Edits to an antibody Fv against a PAS domain-containing protein from Rhodospirillales

Target: MIGEQPKGGIYNIDGDHPCEREHLLIDLAYDSSRFKDILSLWTSLRTENALPTKSDFSPHAFNRSALPYLILIDVEHDPLRFRYRLTGTMAESIQNANLTGHYVDDQEPIKLRDLLQTDLEELVRSKTPQHVRLTFTNIAGYPRRLQILRLPLSKNDQESPGEVDHILVVVQFESGE

Starting Fv, numbered sequentially along each chain: VH: EVKLHQSGAELVNPGASVKISCKAPGYKLSSLLTEWVKQRPGHGLEWIGEIYLLSDSINYNEKFKDKATFTADTSSNTAYMQLSSLTSDDSAVYYCAKDNFIYWGQGTTVTVSS VL: DIELTQSPSSMYASLGERVTITCKASQDIKKEFNWFQQKPGKSPKTLIYHANKLADGVPSRFSGSGSGQDYSLIISSLEFEDMGIYYCLQLHGEPLTFGGGTKLELK

Computed backbone of the complex, before any changes:
Amino acid sequence: MIGEQPKGGIYNIDGDHPCEREHLLIDLAYDSSRFKDILSLWTSLRTENALPTKSDFSPHAFNRSALPYLILIDVEHDPLRFRYRLTGTMAESIQNANLTGHYVDDQEPIKLRDLLQTDLEELVRSKTPQHVRLTFTNIAGYPRRLQILRLPLSKNDQESPGEVDHILVVVQFESGE
Amino acid sequence: EVKLHQSGAELVNPGASVKISCKAPGYKLSSLLTEWVKQRPGHGLEWIGEIYLLSDSINYNEKFKDKATFTADTSSNTAYMQLSSLTSDDSAVYYCAKDNFIYWGQGTTVTVSS
Amino acid sequence: DIELTQSPSSMYASLGERVTITCKASQDIKKEFNWFQQKPGKSPKTLIYHANKLADGVPSRFSGSGSGQDYSLIISSLEFEDMGIYYCLQLHGEPLTFGGGTKLELK
């Protein structure tokens, strides 16, 4: 393990812009008006044999006020890669850039890239939700402090039942909405 | 003020089809959900339907399911609505909107000639 | 369908006056509700989303309130630029539906 593994969500290297990640208890996501309905829906649909699918998250299945804050990530296997598919209008301000079509493993800054890649790989392995706080300076120079809820999803194909093929991400900015 | 850009006004014959585009500006509106609305005097505002890219679903108002067809091109950040078999009742201003109607297009006037 | 009954259908008001427009839903819509303004010859502009949240670039004299079936749009001090038609919209159930509009005119 590298000695900079986050514990409470912080790493700094070589005077670069700080990138900090804190693991939050998943139960704290139920205190968020933006996270709670989506997490509840995911939890209600999760079974021993299957993950929820992206089609389960129709615009009327949860509070629509969350829609601008969603990100959908495609998960490719062999090799494992993560590609931004869709980004809500408010979530675009995370990087002040449209990341649609881009891979996480090509993202800047490198410290953020590696942290995100590590967390997404763990999500795929564990098949359980993640709740994190993330603090960094984006590539346009803007400070970002946000909470993130990540939910694994599957097509549940017969060839690969329960294999994660999408990640639904919900963003909450801590300096306001 | 952020606005969606819709294709220009259409003057068409009865029985024709038109395709209206709705493009979000640049990198700012990578929308999950595009809504379509019809407005004409005396009929108020009517929801035509929506295309929802997260679940790849299309939901039509029953009144319009045989009239409208939605498509989208995520690479160009553009949504489309095709209106078919046009009649004088289809003469209206058509709007797109995104992400819970937070942003609206400028509208596209369709006029179906006599 | 969820019906929205918007009141009044039209009104006259003076500059600086407090204006209240109401919208009643036929069922509980859980604040999945927007207000928007349309000026003559212009496209709609969303003022309030999620019942009480002010959209970007909208003056602070606008506010929204309500829950359940009963919602209000309030203009605290009317300005000349506020003339136009105001609509409510519910996003709780399909089909999505609009109020009939409130035309706001200068007295």

All structures and outcomes were computed, and none was measured in the laboratory.

Trial 1. Heavy D99T changed a CDR-H3 aspartate that lay against target T89, hydrogen bonding to its side chain and backbone. The edit improved the predicted grip on the target and was carried forward. Threonine kept the packing and side-chain bond with T89 and also contacted target P68. A small, neutral residue with both a hydroxyl and a methyl group probably suited this uncharged patch better than a carboxylate.

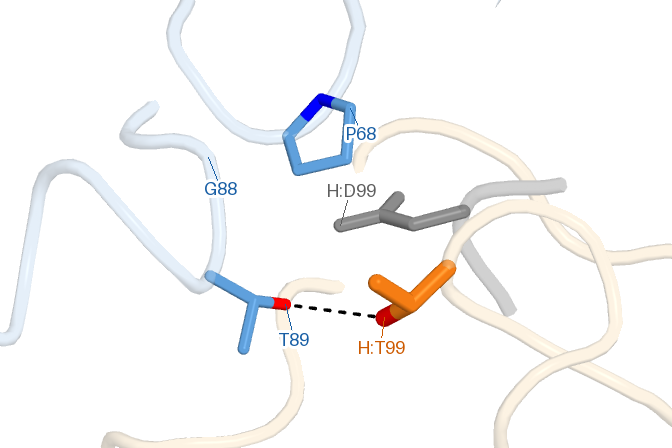
Heavy D99T beside target P68, G88 and T89, with the old side chain gray, the new one orange and target residues blue. Dashes in these pictures mark polar contacts in a single prediction; the description keeps to bonds found in a majority of the models.

Trial 2. Heavy L32I and Y52F were combined. In CDR-H1, L32 touched target L67 and L86; in CDR-H2, Y52 hydrogen bonded to the target F57 backbone and lay against F57, S58, P59 and L67. The variant ranked below the parent in predicted binding and was dropped. I32 met target L70, L86 and T87, while F52, lacking the hydroxyl, lost both contacts with F57. That loss was a plausible cause, though neither edit was isolated.

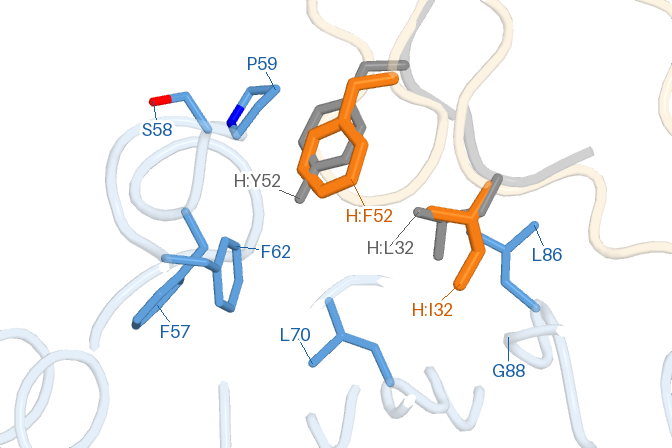
Heavy L32I and Y52F with target F57, S58, P59, L70 and L86.

Trial 3. Heavy E35I replaced a salt-bridge partner of target R64, and heavy Y52E replaced the tyrosine spanning target F57 to P59. According to the prediction, the pair made the Fv far worse at holding the target, and the parent stood. I35 only grazed R64, and E52 retained only P59. Losing a charge pair and a broad aromatic contact together probably explained the decline.

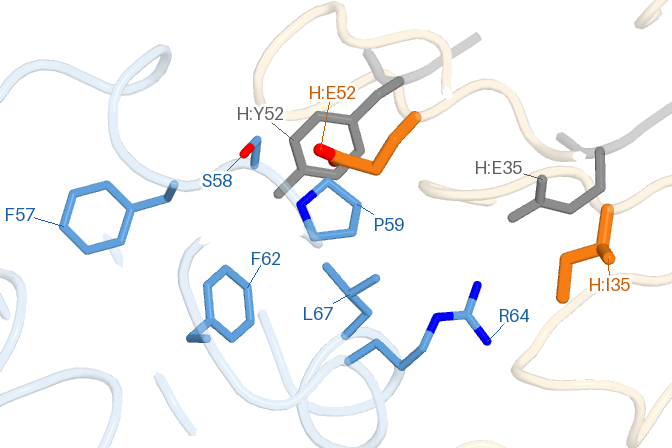
Heavy E35I and Y52E with target F57, P59, R64 and L67.

Trial 4. Heavy K28T and L54F altered two loosely engaged residues: K28 brushed target T89 and E92, and L54 skimmed target K54, F57 and the strand leucines L70, L72 and L86, as well as L168. The target was predicted to find this variant an essentially unchanged partner, so it was not adopted. T28 stayed marginal, while F54 settled against K54, L72 and L168. This largely hydrophobic patch apparently accommodated a ring without rewarding it.

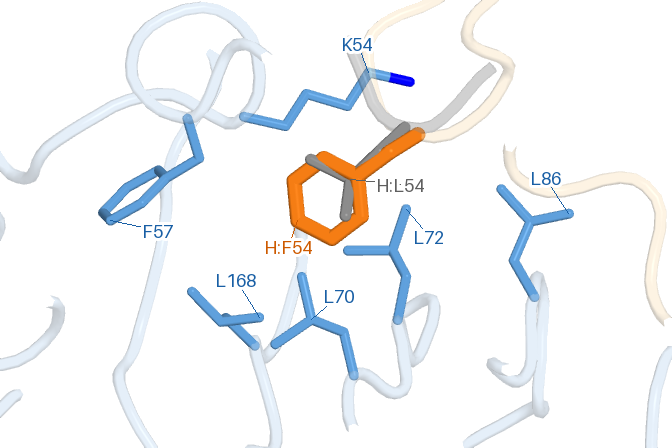
Heavy L54F among target K54, F57, L70, L72, L86 and L168.

Trial 5. Heavy L54F, at the same patch, was paired with light E94K, which replaced a CDR-L3 glutamate that touched and hydrogen bonded to target H60. In the model, this form performed on a par with the parent, which was retained. F54 packed as before. K94 touched H60 without bonding, and heavy E50 gained a hydrogen bond to that histidine, perhaps compensating.

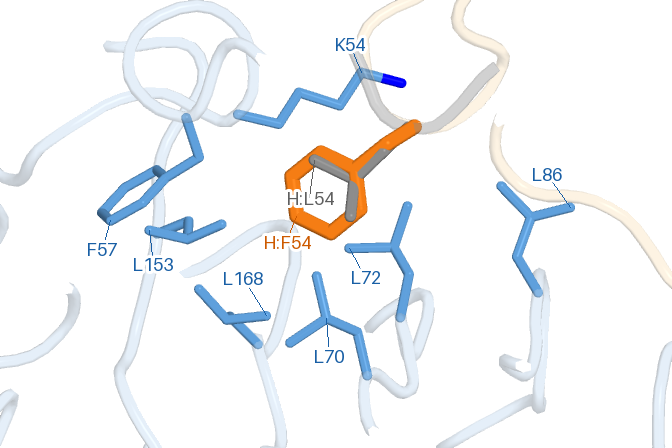
Heavy L54F with target K54, L72, L168 and neighboring residues.

Trial 6. Heavy T99L and light G93D changed the threonine at target P68 and T89 and a CDR-L3 glycine that grazed target H60. Together they greatly loosened the predicted grip and were discarded. No reliable binding arrangement emerged. Leucine could not supply threonine's hydrogen bond and may have been too bulky, but giving the glycine a charged side chain could also have disturbed its loop.

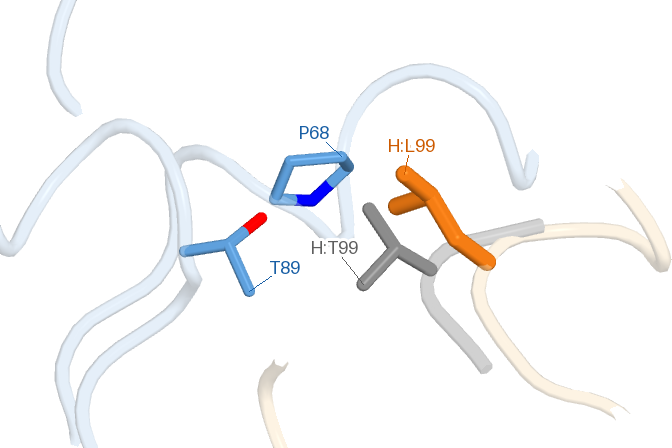
Heavy T99L near target P68 and T89.

Trial 7. Heavy D56T and light E32K removed two acids. D56 formed salt bridges with target K54 and R85, while E32, in CDR-L1, rested on target N63 and R64 and hydrogen bonded to the R64 backbone. The variant ranked far below the parent as a predicted binder and was rejected. Its placement was too uncertain to assign contacts. Removing negative charge and adding a lysine probably conflicted with these basic target residues.

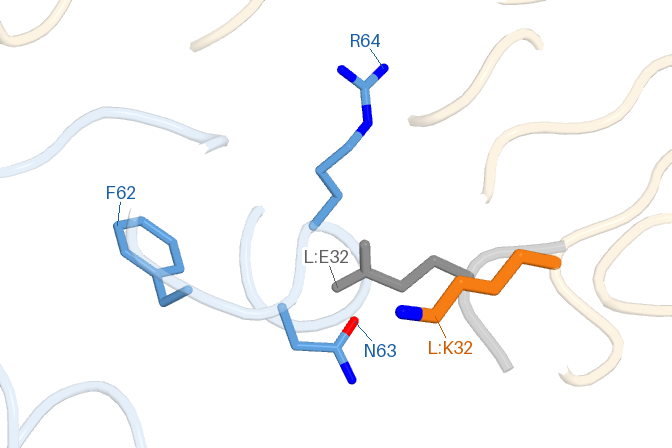
Light E32K beside target F62, N63 and R64.

Trial 8. Heavy Y27D replaced a CDR-H1 tyrosine lying on target N96, A97 and N98, and heavy E50P replaced a CDR-H2 glutamate paired with target R64. The prediction made this Fv far worse at holding the target, and it was set aside. It had no dependable pose. Proline could not form the salt bridge and may have distorted the backbone, although a penalty from D27 could not be excluded.

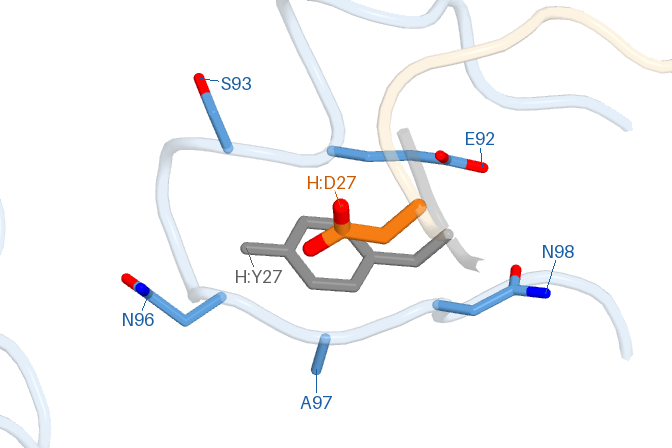
Heavy Y27D, laid onto the earlier design's pose, near target N96, A97 and N98.

Trial 9. Heavy Y27P changed the same tyrosine, and heavy L29I changed a nearby leucine in faint contact with target T89 and E92. With both edits, the Fv was expected to be a tighter partner, and it became the parent. P27 touched only target N98, and I29 merely brushed T89. These sparser contacts did not explain the gain; the pair may have favored a suitable CDR-H1 shape.

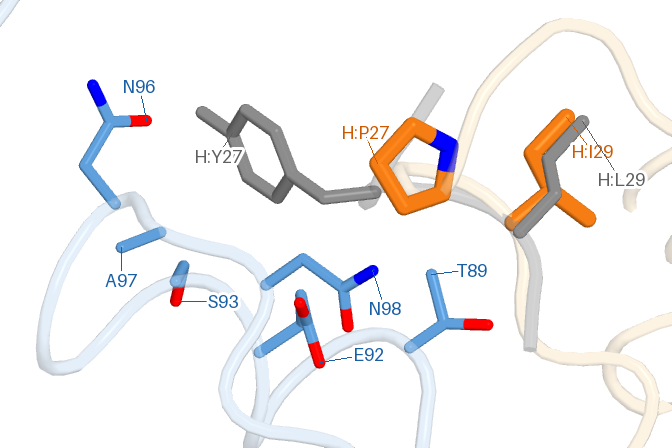
Heavy Y27P and L29I with target T89, E92, N96, A97 and N98.

Trial 10. Heavy L53F and D56S altered CDR-H2, where L53 rested on target L86 and D56 paired with target K54. This form performed far worse than the parent in the prediction and was not kept. The complex could not be modelled with confidence. Serine could not preserve the charge pair, echoing trial 7, and the larger ring may have crowded L86.

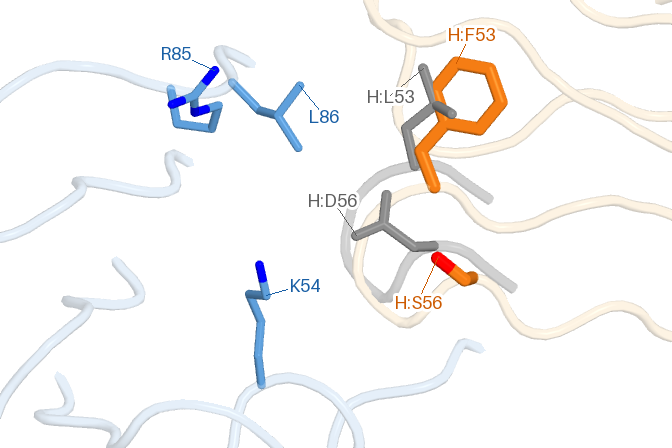
Heavy L53F and D56S with target K54, R85 and L86.

Trial 11. Heavy S55A changed a CDR-H2 serine lying against target S55, and light E94K changed a glutamate that only skimmed target H60 in this parent. The pair improved the predicted grip and was carried forward. A55 lightly touched target K54 and S55, K94 lay against H60, and heavy N100 gained a hydrogen bond to target R64. That indirect change may have helped, but the gain could not be assigned to either edit.

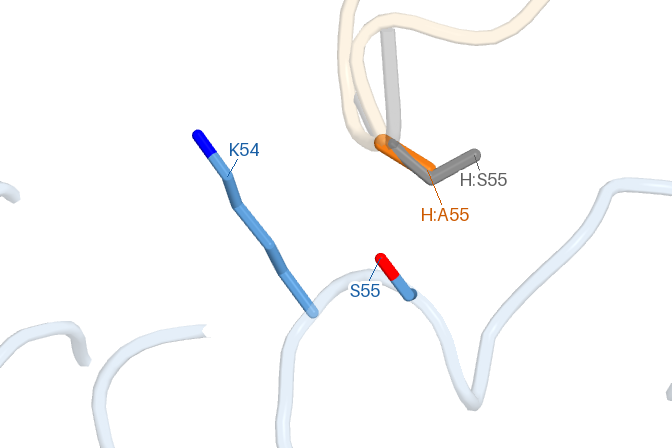
Heavy S55A beside target K54 and S55.

Trial 12. Heavy N59G removed a CDR-H2 side chain that grazed target P59 and H60, and light K94E reverted the lysine resting on H60. The variant ranked alongside the parent in predicted binding, and the parent was kept. G59 made no lasting contact, while E94 touched H60 and hydrogen bonded to it. As in trial 5, light position 94 seemed to tolerate either charge.

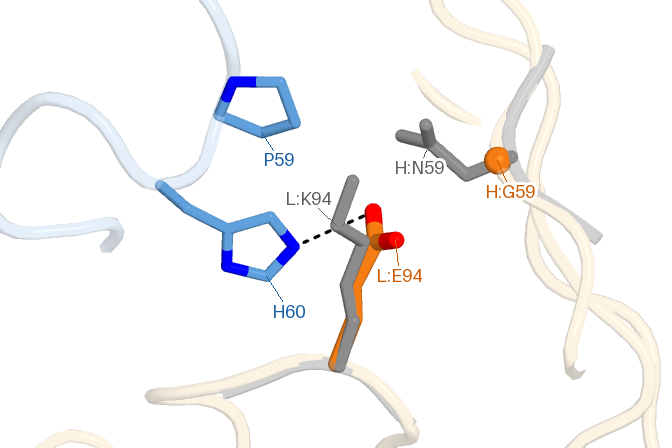
Heavy N59G and light K94E with target P59 and H60.

Trial 13. Heavy Y52F and L54F changed the tyrosine bonded to the target F57 backbone and a leucine now resting on target L70. By the prediction, the Fv became far worse at holding the target, and both edits were dropped. The pose shifted: F52 touched target P59 and F62, F54 spread across K54, F57, F62, L72 and L168, and heavy S30 lost its bond to the target T87 backbone. Since F54 had appeared tolerable before, the missing hydroxyl or the pairing of two phenylalanines was the likelier cause.

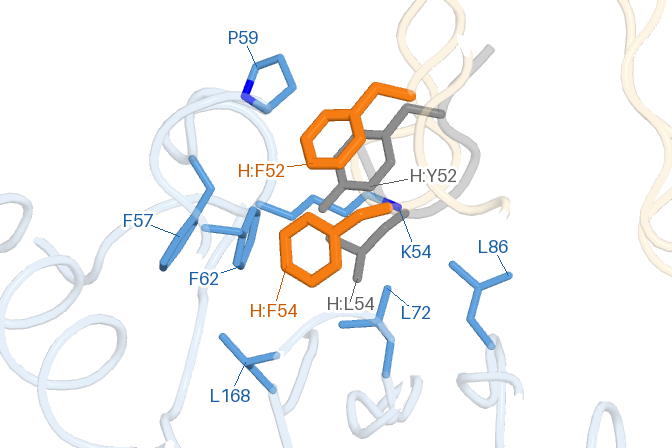
Heavy Y52F and L54F with target K54, F57, P59, F62, L72 and L168.

Trial 14. Heavy L54S replaced the leucine on target L70, and heavy N59D replaced the asparagine near target P59 and H60. The target was predicted to find this a far looser partner, so the parent remained. No trustworthy pose was obtained. A small polar serine probably suited the leucine-rich patch poorly, though the added acid may have contributed.

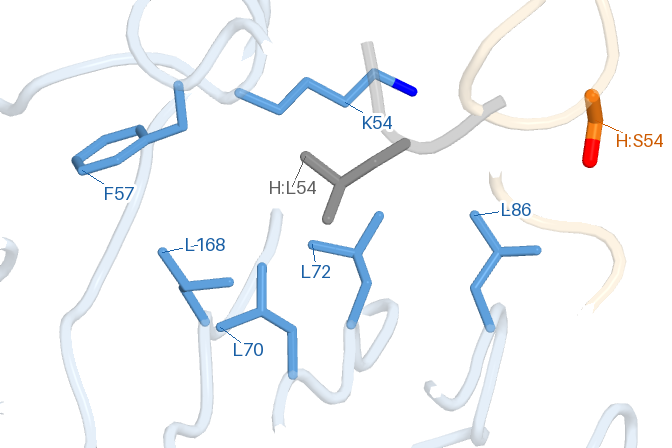
Heavy L54S, laid onto the earlier design's pose, among target F57, L70, L72, L86 and L168.

The best design came from trial 11 and carried heavy Y27P, L29I, S55A and D99T with light E94K. It was predicted to bind far better than the start, with a confidently modelled interface.

Final Fv: VH: EVKLHQSGAELVNPGASVKISCKAPGPKISSLLTEWVKQRPGHGLEWIGEIYLLADSINYNEKFKDKATFTADTSSNTAYMQLSSLTSDDSAVYYCAKTNFIYWGQGTTVTVSS VL: DIELTQSPSSMYASLGERVTITCKASQDIKKEFNWFQQKPGKSPKTLIYHANKLADGVPSRFSGSGSGQDYSLIISSLEFEDMGIYYCLQLHGKPLTFGGGTKLELK

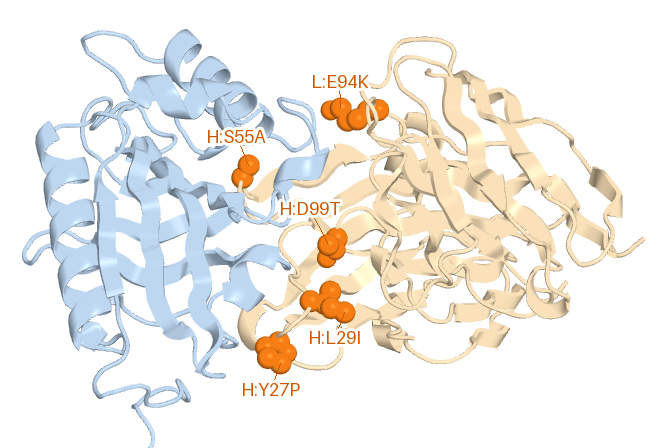
The whole final complex, with the target pale blue, the binder pale orange and side chains differing from the start as orange spheres.

Overall, the predictions favored acids facing the target's basic residues: heavy E35 and E50 and light E32 around target R64, which heavy N100 also bonded, and heavy D56 at target K54. They favored tyrosine at heavy 52 for the target F57 to P59 loop, nonpolar residues at heavy 53 and 54 for target L86 and L70, and a small, neutral hydrogen-bonding residue at heavy 99 for target P68 and T89. Heavy P27 with I29, and heavy A55 with light K94, were favored as pairs, although light 94 accepted either charge.

The predictions argued against removing those acids, replacing heavy Y52, or placing serine at heavy 54 or leucine at heavy 99, with the caveat that each such change accompanied a second edit. Additional hydrophobic contact at heavy 54 brought no predicted benefit.